Student: The target is a bacterial NUDIX hydrolase, with the sequence MPHEPIQTWFIVLVAVRLGNRWLLVQEARNGYPWHLPAGRVDPGESFLEAARRETLEETGINIQLDGIVRIEHSPKADSTARVRVVFIAHPSGSSVPKHKPDQESLGAGWFTLDQMRTLKLRDDDLVELFEYLSKEPVLAPLTMLTVEGMPY

The starting minibinder is SEEEERRERIQAIIQQILALVFVLQASDDADLRAAGQQLLNLIQQYKNNGGKGVEQLIAQLRQKAEEFYKELKDDDVAVILEHVDDLEEVVQ

Co-folded model of the target and the binder:
Amino acid sequence: MPHEPIQTWFIVLVAVRLGNRWLLVQEARNGYPWHLPAGRVDPGESFLEAARRETLEETGINIQLDGIVRIEHSPKADSTARVRVVFIAHPSGSSVPKHKPDQESLGAGWFTLDQMRTLKLRDDDLVELFEYLSKEPVLAPLTMLTVEGMPY
Amino acid sequence: SEEEERRERIQAIIQQILALVFVLQASDDADLRAAGQQLLNLIQQYKNNGGKGVEQLIAQLRQKAEEFYKELKDDDVAVILEHVDDLEEVVQ
């Protein structure tokens, strides 16, 4: 018998690079930790649109996406799932991040690996992610995330 | 607790100031880089003293950032002064 559709959260994470520095955003709650720009994909929105929107909302920075670092699929014991897409990007204009708090974040900043070790980070493995990205891994092209029905 | 939340707010504002200090340190302008280093040294002294004496840190940051702003008229230094105001409000 067919099973019910799997309820799934779609999430983008955006590693924005400027030279040897990475863009982090300070969350407005839960001890005010720093993390990379991230959020859920909205209804009717593509992954690429979500990556640009979340980064702009949280940091005030417009970006150009450079590629896909990886796609993470997490099936859950409660029959739901999460899919996370990790992008790398760079600023497509001003690199001045927002510094005034709002409901999206307390602000954003550019940090080297050494500098981010001085911060309260949301996740224990965040520095490991940026250490990996600093080695310039091969990226998948953005066309890997295309619209159904597009020509080969 | 109220005291734990206050400590978290103090730490968060200091990290907002650090973000701007790091911008100054990355500047093409040598005077801004030097200003950033002096501000960083104050924050490091505070951290090395176990985070005690935040009132002294506030006074030192304000004095130096006001001097740098008068001399350099830099927008990031102006934002640092705004954060120093926020820090003082939390401590008071």

All structures and effects discussed here come from computation, not from experiment.

How would you characterise the effect of R9E/Q15Y/K47M on binding?

Tutor: Predicted binding suffers badly. In the starting design's first helix, Arg9 lies against target Tyr32, while Gln15 hydrogen-bonds to target Trp34 and rests against it and Leu119. Lys47, in helix 2, only grazes target Thr118. The mutant has no reliable placement. Charge reversal at 9 or a bulky ring at 15 could be responsible, but their effects cannot be separated. The starting design remains the current lead.

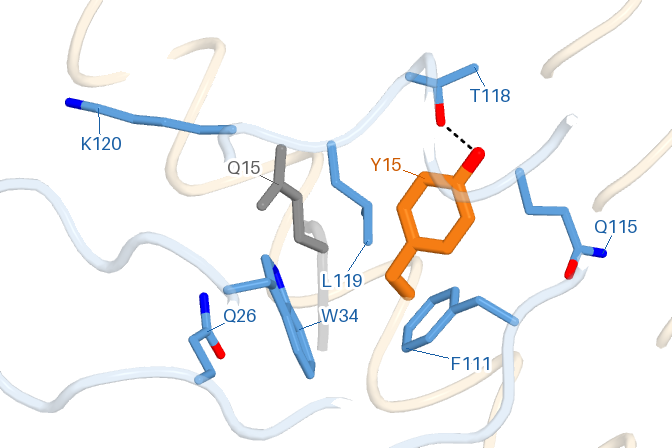
Q15Y is shown near target Trp34, Leu119 and Lys120, with the old side chain gray, the new one orange and target residues blue. Here and below, any dashes link polar atoms that lie close in one sampled model; the text follows the consensus of the predictions, so the two can differ.

Student: True or false: relative to the current lead, E8Q/Q16H/E82S would favor binding.

Tutor: False; it is predicted to disfavor binding strongly. Binder Glu8 sits against target Tyr32 and forms a salt bridge with Lys120, Gln16 hydrogen-bonds to target Gln26, and Glu82 in helix 4 brushes target Lys100. No convincing complex emerges after the replacements, perhaps because those polar pairings are disturbed, so they are dropped.

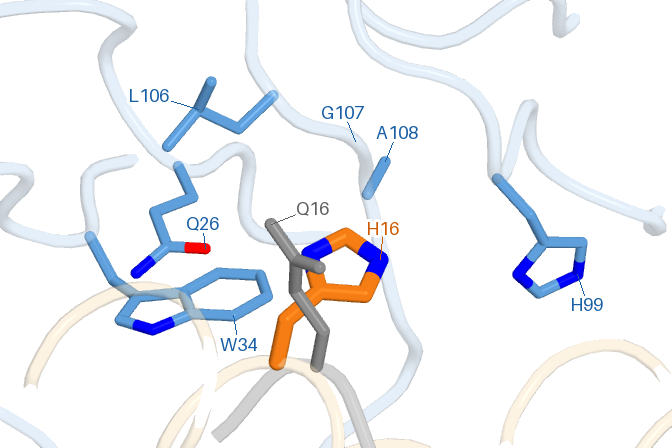
Q16H is shown with target Gln26, Trp34, His99 and Leu106.

Student: Is the effect of V23E on affinity positive, negative or null?

Tutor: Positive, in the prediction. Val23 in helix 1 makes no lasting contact, whereas glutamate forms a salt bridge with Arg21 on a target strand. Its greater reach and negative charge probably explain the gain. This mutant becomes the current lead.

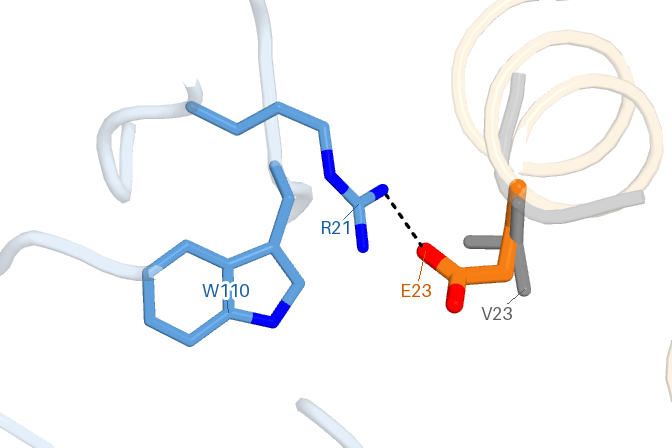
V23E is shown with target Arg21 and Trp110.

Student: Does E8L leave the binder's affinity intact?

Tutor: No, predicted affinity drops sharply. Glu8 rests against target Tyr32 in the current lead, and with leucine the binder has no dependable pose. Leucine ordinarily suits an aromatic neighbor, so the contacts do not explain this. Glu8 stays.

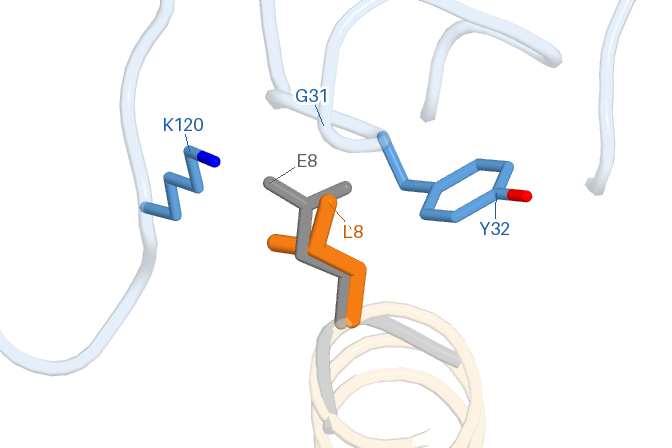
E8L, overlaid on the earlier design's pose, is shown with target Gly31, Tyr32 and Lys120.

Student: Would you classify binding with Q11N/Q15G/H83K as increased, decreased or unchanged?

Tutor: Increased, as modelled. Binder position 11 stays out of steady contact. Gly15 only grazes target Trp34, giving up glutamine's packing on Trp34 and Leu119 and its hydrogen bonds to Trp34 and the Lys120 backbone. In helix 4, His83 only brushed target His99, but the longer, flexible lysine hydrogen-bonds to that loop residue's backbone. The new bond may outweigh the losses, or glycine may let the helix settle better. All three replacements enter the current lead, with no individual credit.

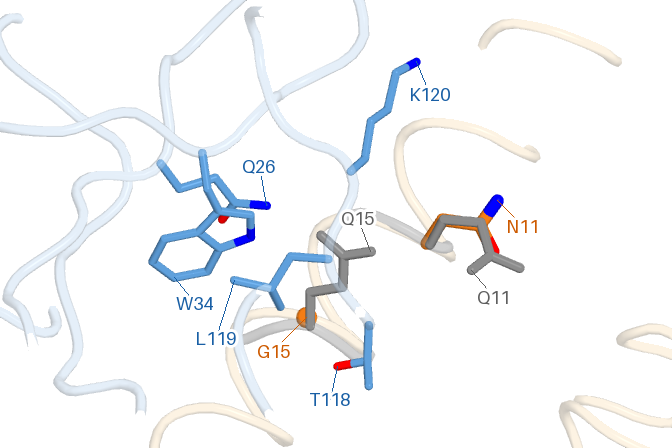
Q15G and Q11N are shown with target Gln26, Trp34, Leu119 and Lys120.

Student: What's the binding outcome of L20H?

Tutor: No meaningful shift is predicted. Leu20 in helix 1 just reaches target His99, and histidine lies more fully against it. The closer contact apparently adds little, so leucine is kept.

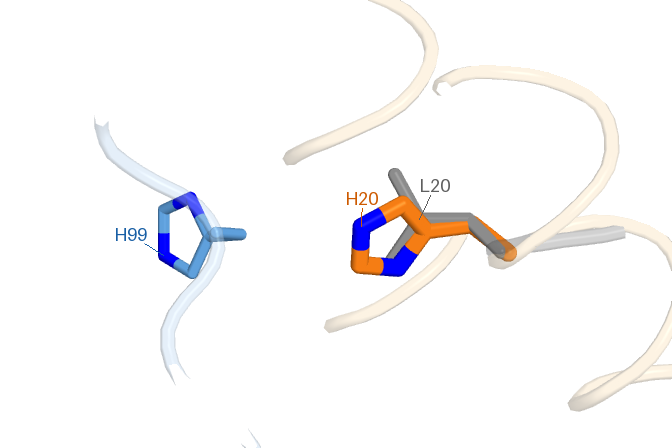
L20H is shown with target His99.

Student: How would you characterise the effect of L20E/F22L/E23P?

Tutor: Computed binding suffers severely, and the binder's placement becomes uncertain. Leu20's light touch on target His99 is at stake, along with Phe22's packing against target Phe111 and Gln115 and Glu23's salt bridge to Arg21. Leucine offers less surface than phenylalanine, and proline both removes the charge and tends to break helices. Any of these could contribute, and none is kept.

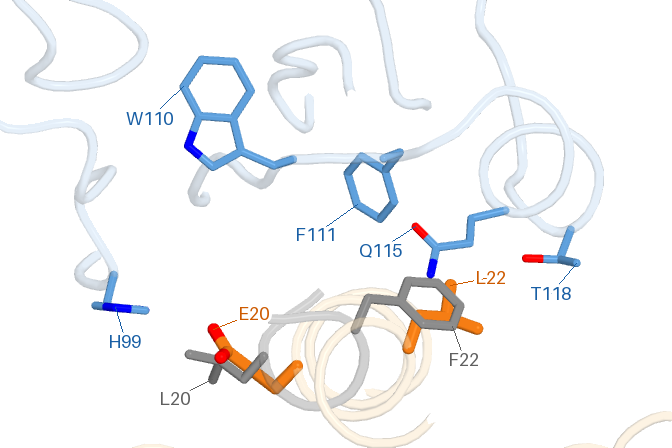
F22L and L20E are shown with target His99, Trp110, Phe111 and Gln115.

Student: True or false: L20T/E23H/V79S would favor binding over the current lead.

Tutor: False; binding is expected to be far weaker. Binder Leu20 and helix 4's Val79 both meet target His99, Val79 more firmly, but the smaller, polar threonine and serine hold no steady contact. His23 also loses the salt bridge to target Arg21. The losses plausibly add up, and the current lead stands.

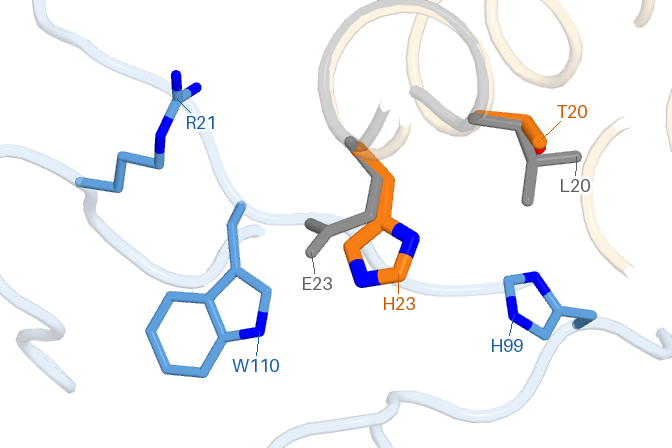
E23H and L20T are shown with target Arg21, His99 and Trp110.

Student: Is the effect of E5A positive, negative or null?

Tutor: Null, by prediction. Near the start of helix 1, Glu5 has no persistent target contact in the current lead, and alanine has none either. There seems to be little to lose, and Glu5 is retained.

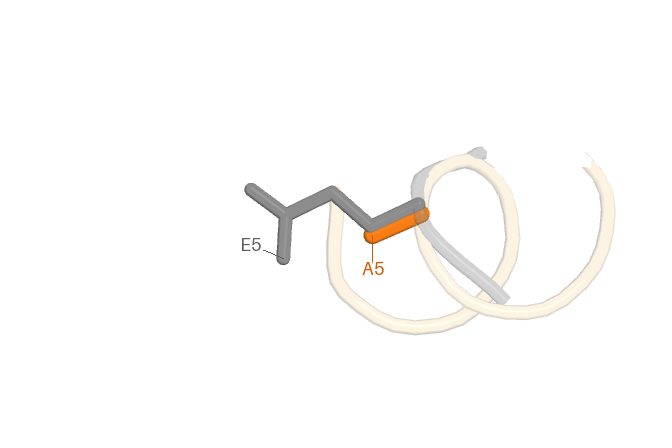
E5A is shown with no target residue close enough to draw.

Student: Does E23R leave affinity intact?

Tutor: No, modelled affinity drops. The salt bridge with target Arg21 disappears, and the binder's new arginine merely skims target Val96 and Pro97. As a lone replacement, this supports the value of a negative charge opposite Arg21. Glu23 stays.

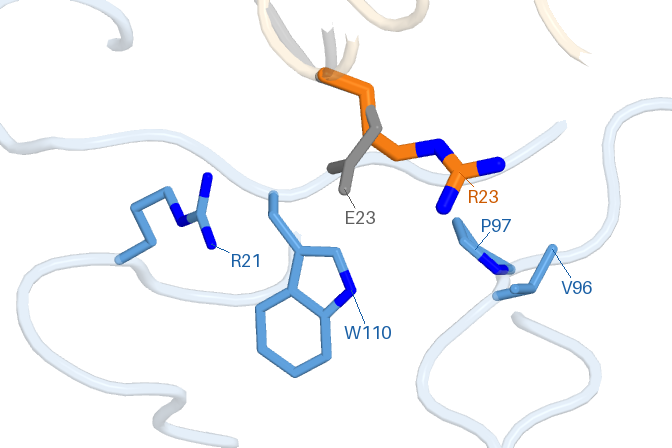
E23R is shown with target Arg21, Val96, Pro97 and Trp110.

Student: Is binding with E8L/D31N/V79I increased, decreased or unchanged?

Tutor: Increased, according to the prediction, and this becomes the current lead. Where Glu8 lay against target Tyr32, leucine covers both Gly31 and Tyr32. Binder position 31, in helix 2, makes no steady contact before or after. Ile79 keeps valine's packing on target His99 with a slightly larger side chain. Better nonpolar coverage may be the reason. Yet E8L alone fared very poorly in an earlier lead, so its effect appears to depend on the surrounding sequence.

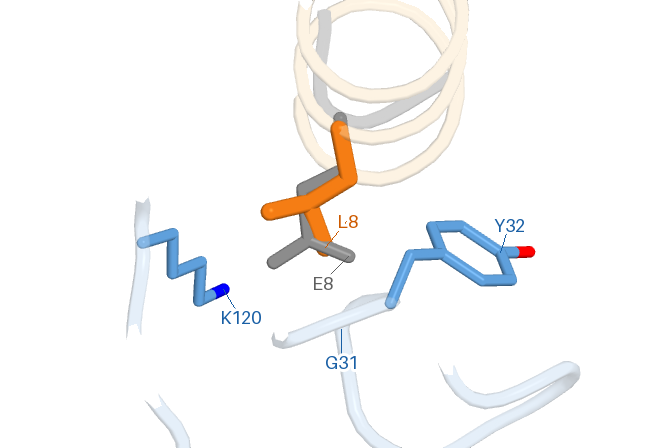
E8L is shown with target Gly31, Tyr32 and Lys120.

Student: What's the binding outcome of A19L?

Tutor: A large predicted reduction. Ala19 in helix 1 sits against Phe111 on a target strand, and with leucine no credible pose is found. The likely reading is that a methyl group fits here and a branched side chain crowds the site. Alanine is kept.

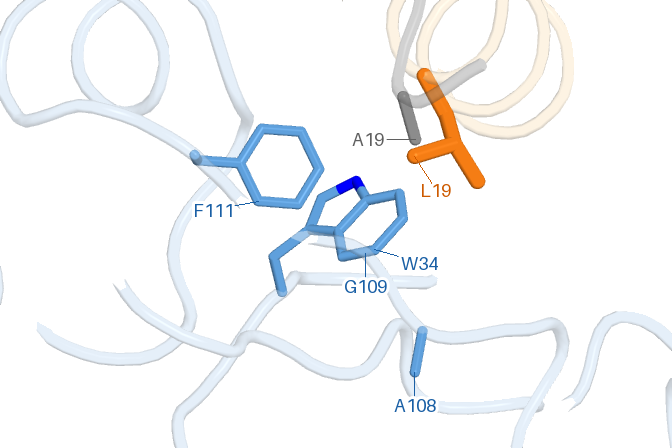
A19L is shown with target Trp34, Ala108, Gly109 and Phe111.

Student: How would you characterise the effect of K83L?

Tutor: Binding suffers in the model. Leucine cannot make lysine's side-chain hydrogen bond to the target His99 backbone and finds no stable contact instead. Binder Gln16 also switches its hydrogen bond from target Gln26 to the Leu106 backbone. This suggests that Lys83 helps anchor the binder, and it stays.

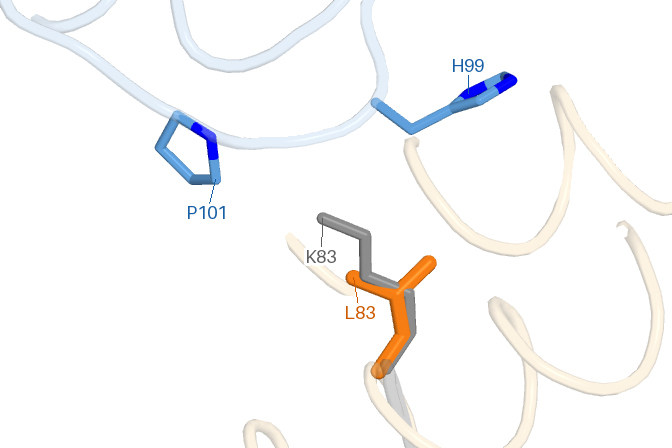
K83L is shown with target His99 and Pro101.

Student: True or false: E5D would favor binding.

Tutor: False; predicted binding is essentially unaffected. In the current lead, Glu5 does hydrogen-bond to and lie against target Tyr32, and the shorter aspartate lets go. That contact therefore seems dispensable, though Glu5 remains.

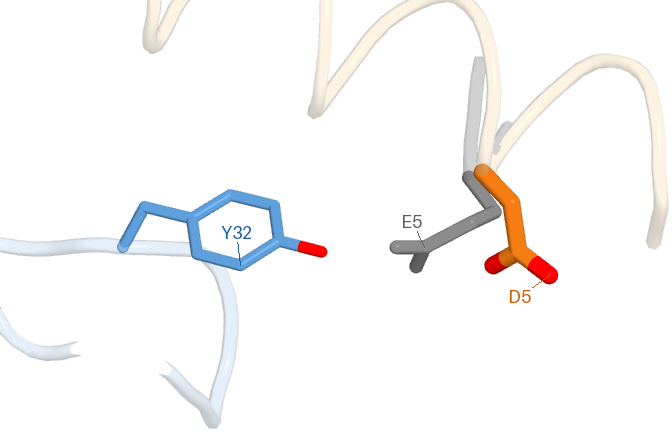
E5D is shown with target Tyr32.

Student: Is the effect of G15E positive, negative or null?

Tutor: Strongly negative, as computed, so glycine stays. Gly15 lightly touches target Trp34, and the glutamate mutant has no trustworthy pose. Similarly sized glutamine was accommodated in earlier leads, so bulk alone is an incomplete explanation. A charge beside Trp34 and Leu119 may be costly, or the fit may have changed since.

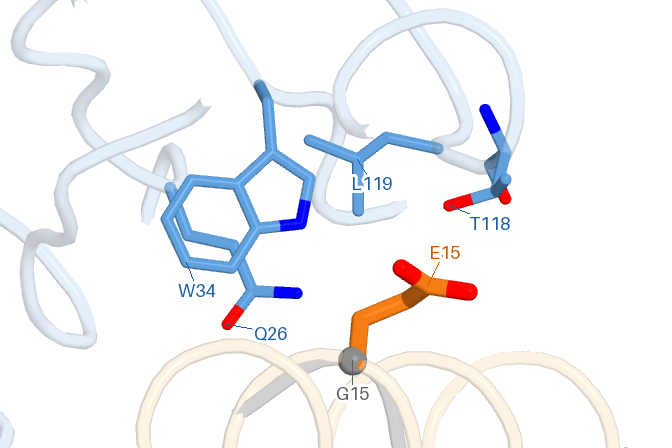
G15E, overlaid on the earlier design's pose, is shown with target Gln26, Trp34, Thr118 and Leu119.

Student: Which design comes out best overall?

Tutor: The one carrying E8L/Q11N/Q15G/V23E/D31N/V79I/H83K, which has a confidently modelled interface and is predicted to bind far better than the start. Its sequence is SEEEERRLRINAIIGQILALVFELQASDDANLRAAGQQLLNLIQQYKNNGGKGVEQLIAQLRQKAEEFYKELKDDDVAIILEKVDDLEEVVQ

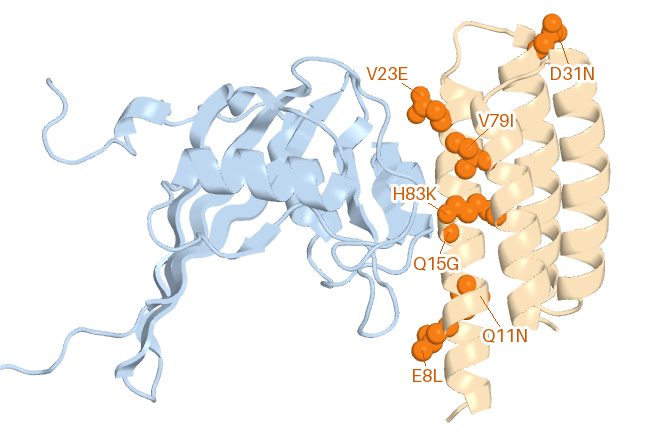
The final complex is shown with the target pale blue, the binder pale orange and side chains that differ from the start as orange spheres.

Student: What does this target want from a binder?

Tutor: The predictions favor an interface carried by helix 1 and supported by helix 4. Binder Leu8, Arg9 and Ala12 gather around target Tyr32, though leucine was favorable only alongside other replacements. Gln16 and the Ala12 backbone hydrogen-bond to target Gln26. Target Phe111 is met by a small Ala19 and an aromatic Phe22, while target His99 is met by nonpolar Leu20 and Ile79.

Single replacements give the clearest support for an acidic residue at binder position 23 facing Arg21, a long hydrogen-bond donor at 83 reaching the His99 backbone, alanine at 19, and glycine over glutamate at 15. Position 5 is forgiving, and 20 accepts histidine.

The predictions argue against bulk at 19, positive charge at 23, negative charge at 15 and leucine at 83. Proline in helix 1 and small polar residues facing His99 also look risky, although they appear only in combinations.